How does a small protein grip a surface that is part charged and part greasy? The site here, on an HNH endonuclease signature motif containing protein from Enterococcus faecalis, mixes arginine-rich loops and strands with a few hydrophobic side chains. A binder has to cover the greasy spots while leaving the polar groups with partners or water.

The target sequence: MITQERLKELLEYNPETGQFTNKILRGRLKVGAFAGTLRSDGYIQIRLDKKAYYAQQLAFLYMTGKLPEEVDHINRVRSDNRWVNLRESNRQENSRNRKS

The starting design, a 94-residue minibinder: QEPLTREESKVAASDLRQVIRQYRRGVSKGEMPFKGEISKKEKALLLLLLSRAEKINRRLERMIKEGASPEEIQKTKEELIALLAFISEVFFEQ

Every structure and outcome here is computed, and none comes from an assay. Each mutant is built on the working design, the best so far, and compared with it. All swaps are in the binder.

## Position 8, leucine

Up, down or flat: how does E8L affect predicted binding?

Result: Down, by a lot. In the first helix, binder E8 forms a salt bridge with target R76 and rests against N75. Leucine has no charge to offer the arginine, and the mutant cannot be placed reliably on the target. The salt bridge may be an anchor.

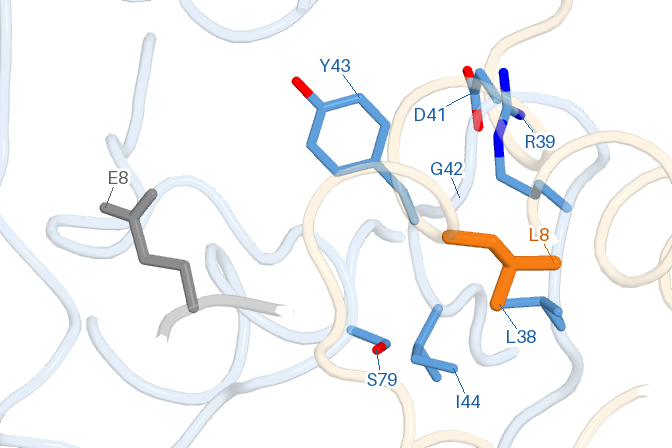
E8L overlaid on the earlier pose near target L38, R39 and S79, with the old side chain gray, the new one orange and target residues blue. Each close-up shows one of several predicted models, with close polar atoms joined by dashes; the text follows the consensus of the predictions, so the two can differ.

## Positions 4, 15, 25 and 92

Suppose L4A+D15F+R25Q+F92K goes in. What happens to predicted binding?

Result: It weakens sharply. Beforehand, binder L4 lies against target R76, D15 hydrogen-bonds to S79 and the D80 backbone, R25 grazes F34, and F92 touches T37. Afterward there is no trustworthy pose, and the blame cannot be assigned to any one swap.

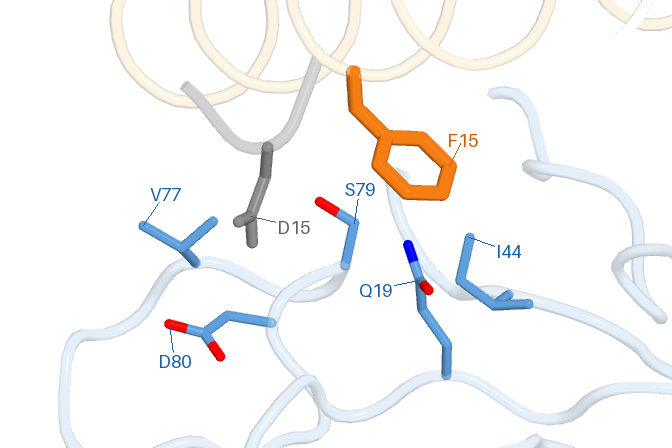
D15F with target V77, S79 and D80.

## Position 8, tyrosine

Which way does predicted binding move with E8Y?

Result: Steeply downward. Tyrosine can hydrogen-bond and stack against arginine, yet this mutant finds no dependable pose either. Like leucine, it gives up the negative charge facing target R76.

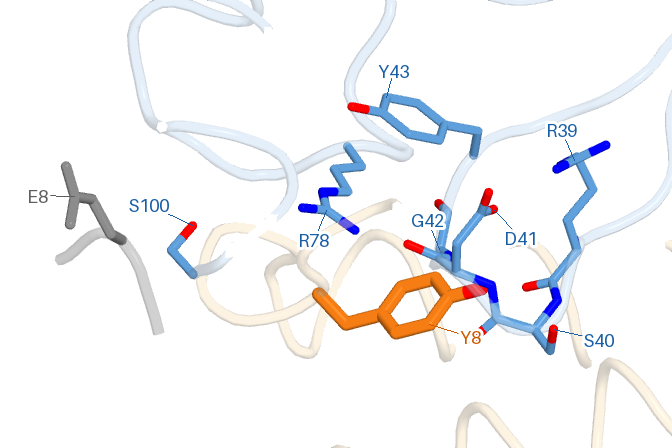
E8Y overlaid on the earlier pose near target R39, S40 and Y43.

## Position 4, valine

Is predicted binding better after L4V, or not?

Result: Not. It is much worse. Binder L4, in the N-terminal loop, nestles against target R76, and with valine the binding arrangement becomes uncertain. Arginine has a greasy stem, and the shorter, branched valine may be unable to cover it.

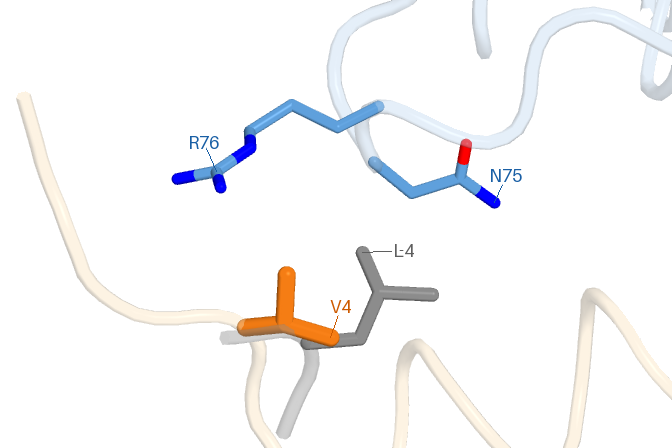
L4V with target N75 and R76.

## Position 1, valine

Does Q1V leave the binder better or worse off than the working design?

Result: Neither; predicted binding is about equal. Glutamine and valine both lack a lasting target contact at this tip of the chain. Elsewhere, binder F92 leaves target T37 at no apparent cost.

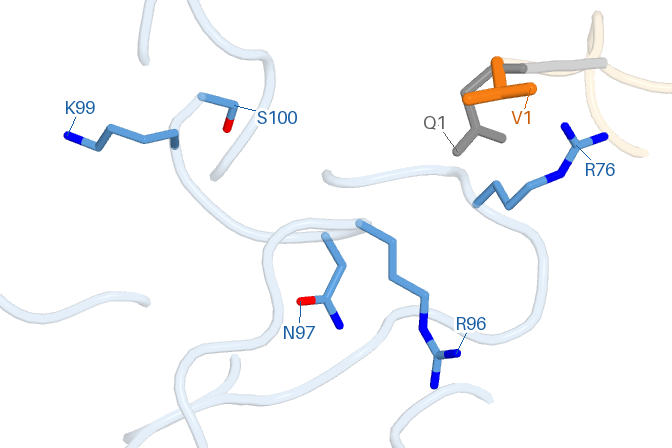
Q1V with target R76, R96 and K99.

## Positions 1, 2, 33 and 38

Choose a label for Q1E+E2P+P33A+I38L: beneficial, detrimental or neutral?

Result: Beneficial, by prediction, and this becomes the working design. Binder E1 now brushes target R78, while P2 keeps the backbone hydrogen bond that E2 makes to R76. In the loop after the first helix, binder A33 touches target R28 as well as L29, proline's only partner. Binder position 38 stays off the target.

Binder E31 loses touch with target K30, and binder F92 with T37. Extra loop contact or a stiffer N-terminus could explain the gain, but the swaps arrive together and none can claim it alone.

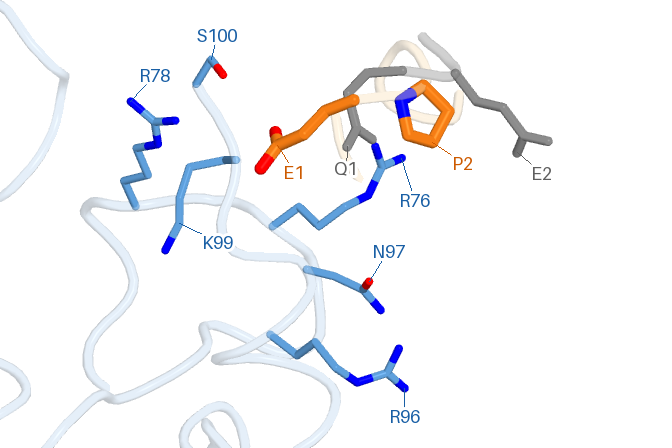
Q1E and E2P with target R76, R78 and R96.

## Position 8, lysine

Up, down or flat: what does E8K do to predicted binding?

Result: Far down. Lysine puts a positive charge where glutamate pairs with target R76, and no credible pose emerges. Repulsion may contribute, but the uncharged replacements also fail, so the lost salt bridge is the likelier common cause.

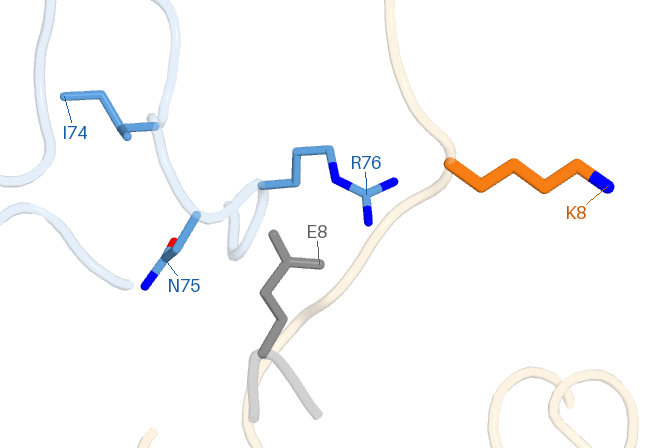
E8K overlaid on the earlier pose near target I74, N75 and R76.

## Position 11, alanine

Suppose V11A is introduced. What happens to binding?

Result: It is predicted to improve, and A11 joins the working design. In the first helix, binder V11 presses against target V77, whereas alanine only skims V77 and N75. Binder Q94 gains a hydrogen bond to target Q45, and binder D15 loses its bond to the D80 backbone. A smaller side chain may let the helix settle differently, though the contacts give no clear explanation.

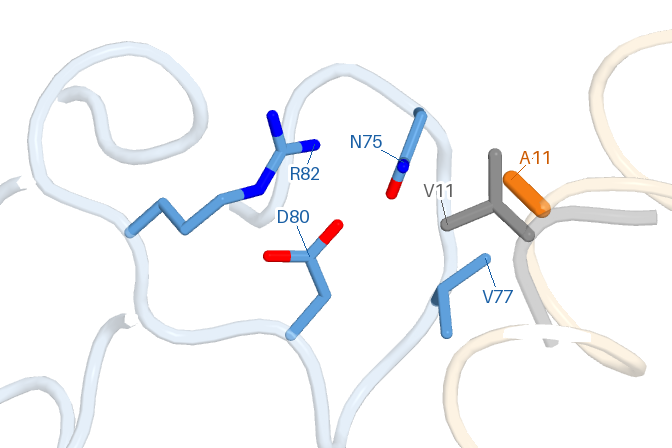
V11A with target N75, V77 and D80.

## Position 75, alanine

In which direction does K75A move predicted binding?

Result: Nowhere; it stays flat. This spot on the third helix has no stable target contact as lysine or alanine. Binder M32 picks up target F34 without evident benefit.

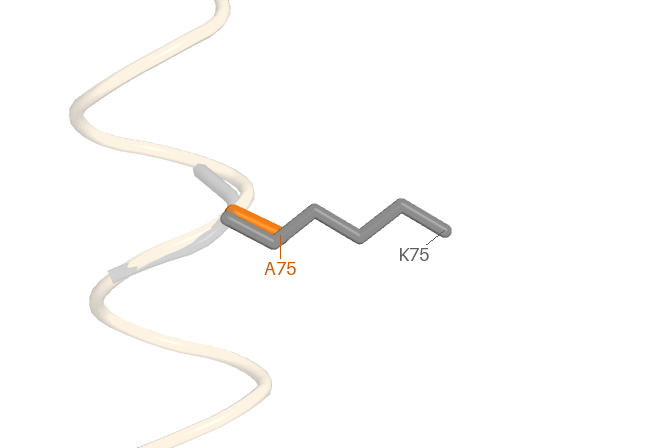
K75A, with no target residue close enough to draw.

## Position 15, serine

Is predicted binding better after D15S?

Result: Better, yes, and S15 is carried forward. Binder D15, in the first helix, hydrogen-bonds to target S79 and touches V77, but holds its negative charge close to that of D80. Serine hydrogen-bonds to both the side chain and backbone of S79, so it plausibly keeps the useful chemistry while removing the repulsion. Binder L16, Q18 and M32 also gain contact with target L38, Q19 and F34, respectively.

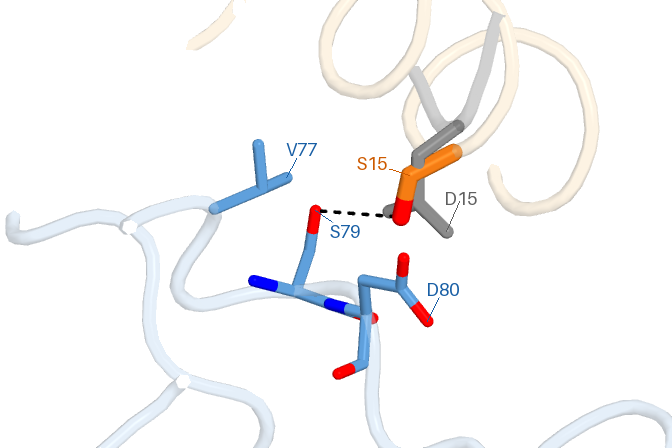
D15S with target V77, S79 and D80.

## Position 5, tyrosine

Does T5Y make the binder better or worse than the working design?

Result: Worse, the prediction says. Binder T5 lightly touches target R76, while tyrosine finds no lasting partner. Its neighbors suffer too: P2 and P3 lose their backbone hydrogen bonds to R76, and L4 comes away from it. Binder E8 gains some packing against the arginine, apparently too little to offset a dislodged N-terminal loop.

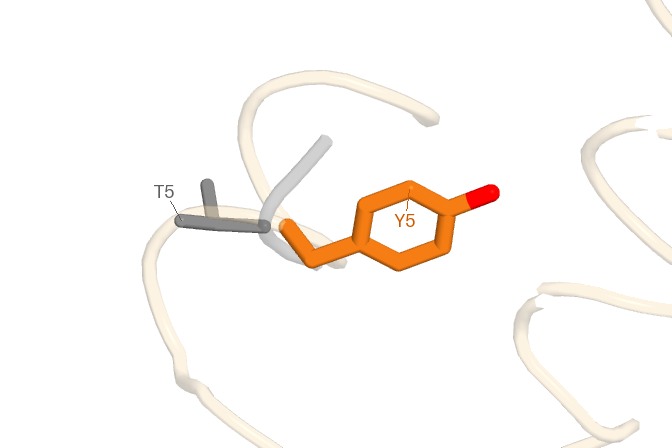
T5Y, with no target residue near enough to show.

## Position 84, aspartate

Beneficial, detrimental or neutral: which label fits L84D?

Result: Strongly detrimental in the prediction. Binder L84, on the third helix, sits against target L38, which aspartate hardly reaches. Binder Q18 also loses target Q19, and binder E31 and M32 lose target F34. A short, charged side chain likely suits this greasy patch poorly, since it pays to shed water and gets little back.

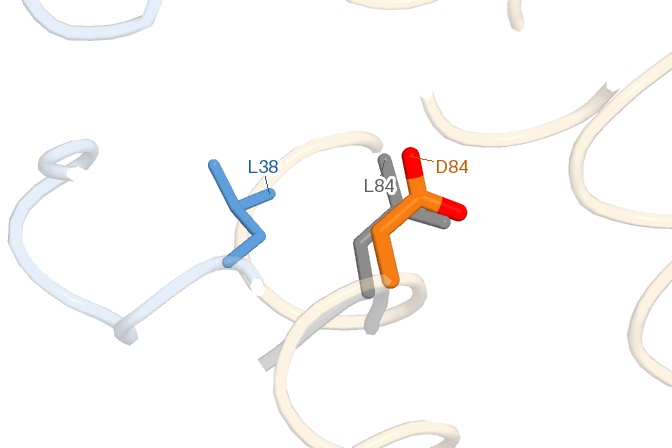
L84D with target L38.

## Position 12, tyrosine

Up, down or flat: how does predicted binding respond to A12Y?

Result: Flat, so A12 stays. Alanine and tyrosine both contact target V77 from the first helix, while the mutant drops the contact between binder Q18 and target Q19. There seems to be room for a ring, but no reward for it.

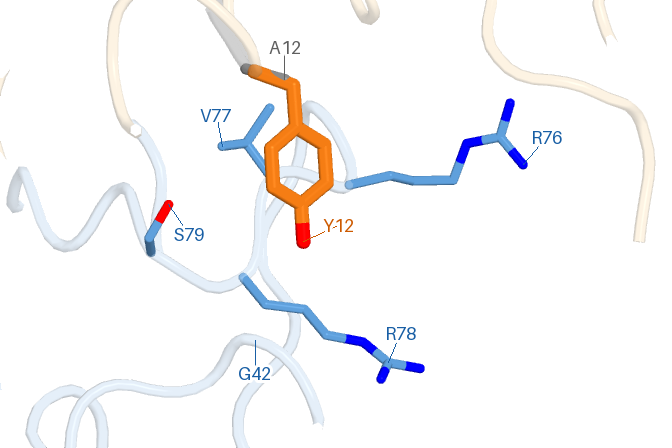
A12Y with target R76, V77 and R78.

## Position 2, aspartate

Suppose P2D goes in. What happens to predicted binding?

Result: Very little, and P2 is kept. Aspartate makes the same backbone hydrogen bond to target R76 as proline and the original glutamate. A contact made through the main chain can be fairly indifferent to the side chain.

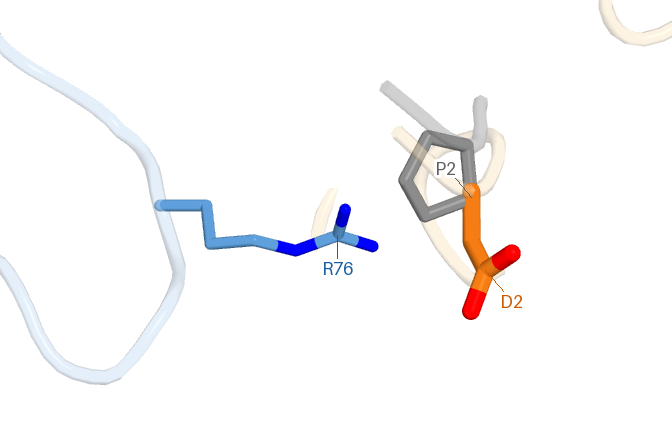
P2D with target R76.

## Position 1, arginine

Which way does predicted binding go with E1R?

Result: It holds level, and E1 remains. Binder E1 only grazes target R78 and R96, while arginine brings a like charge near R76 and R78. That looks unfavorable, but a flexible, exposed chain end can probably accommodate it.

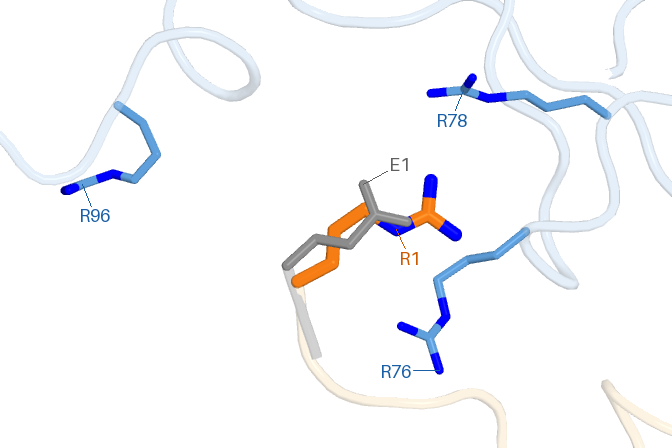
E1R with target R76, R78 and R96.

## Position 34, isoleucine

Is predicted binding better after F34I, or not?

Result: Not better; about unchanged. The binder's F34, a loop residue, hydrogen-bonds through its backbone to target R28, which isoleucine merely brushes. Binder E31 also slips off the target's own F34, and binder Q94 off R47. These contacts appear to be dispensable.

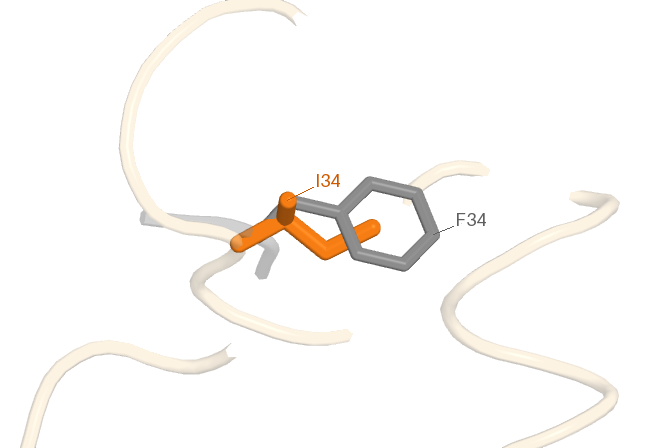
F34I in the binder, with no target residue close enough to draw.

## What the target wants

The best design overall carries Q1E+E2P+V11A+D15S+P33A+I38L. Its modelled interface is confident, and its predicted binding is far better than at the start.

Its sequence: EPPLTREESKAAASSLRQVIRQYRRGVSKGEMAFKGELSKKEKALLLLLLSRAEKINRRLERMIKEGASPEEIQKTKEELIALLAFISEVFFEQ

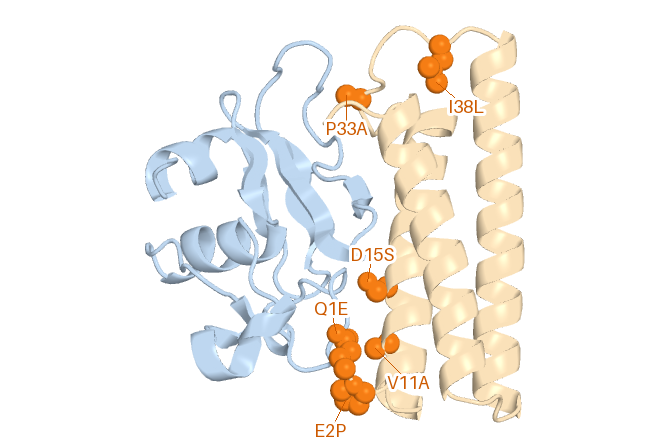
The final complex, with the target pale blue, the binder pale orange and side chains that differ from the start shown as orange spheres.

The predictions favor a close hold on target R76: glutamate at binder position 8 for the salt bridge, leucine at 4 for packing, and the backbone of positions 2 and 3 for hydrogen bonds. Along the first helix they prefer small side chains at 11 and 15, with alanine near target V77 and a neutral serine bonding to S79 beside the acidic D80.

They also favor hydrophobic cover for target L38, supplied by binder L84 along with L16 and I81, though only L84 is tested. Binder Y23 and S88 hydrogen-bond to the backbone of that same leucine, and the binder loop from 31 to 35 meets target R28, L29 and F34. Binder positions 1, 2, 12, 34 and 75 tolerate the single swaps tried.

The changes to avoid, on these predictions, are removing the acid at 8, shortening the leucine at 4, putting a bulky ring at 5 and placing a charge at 84.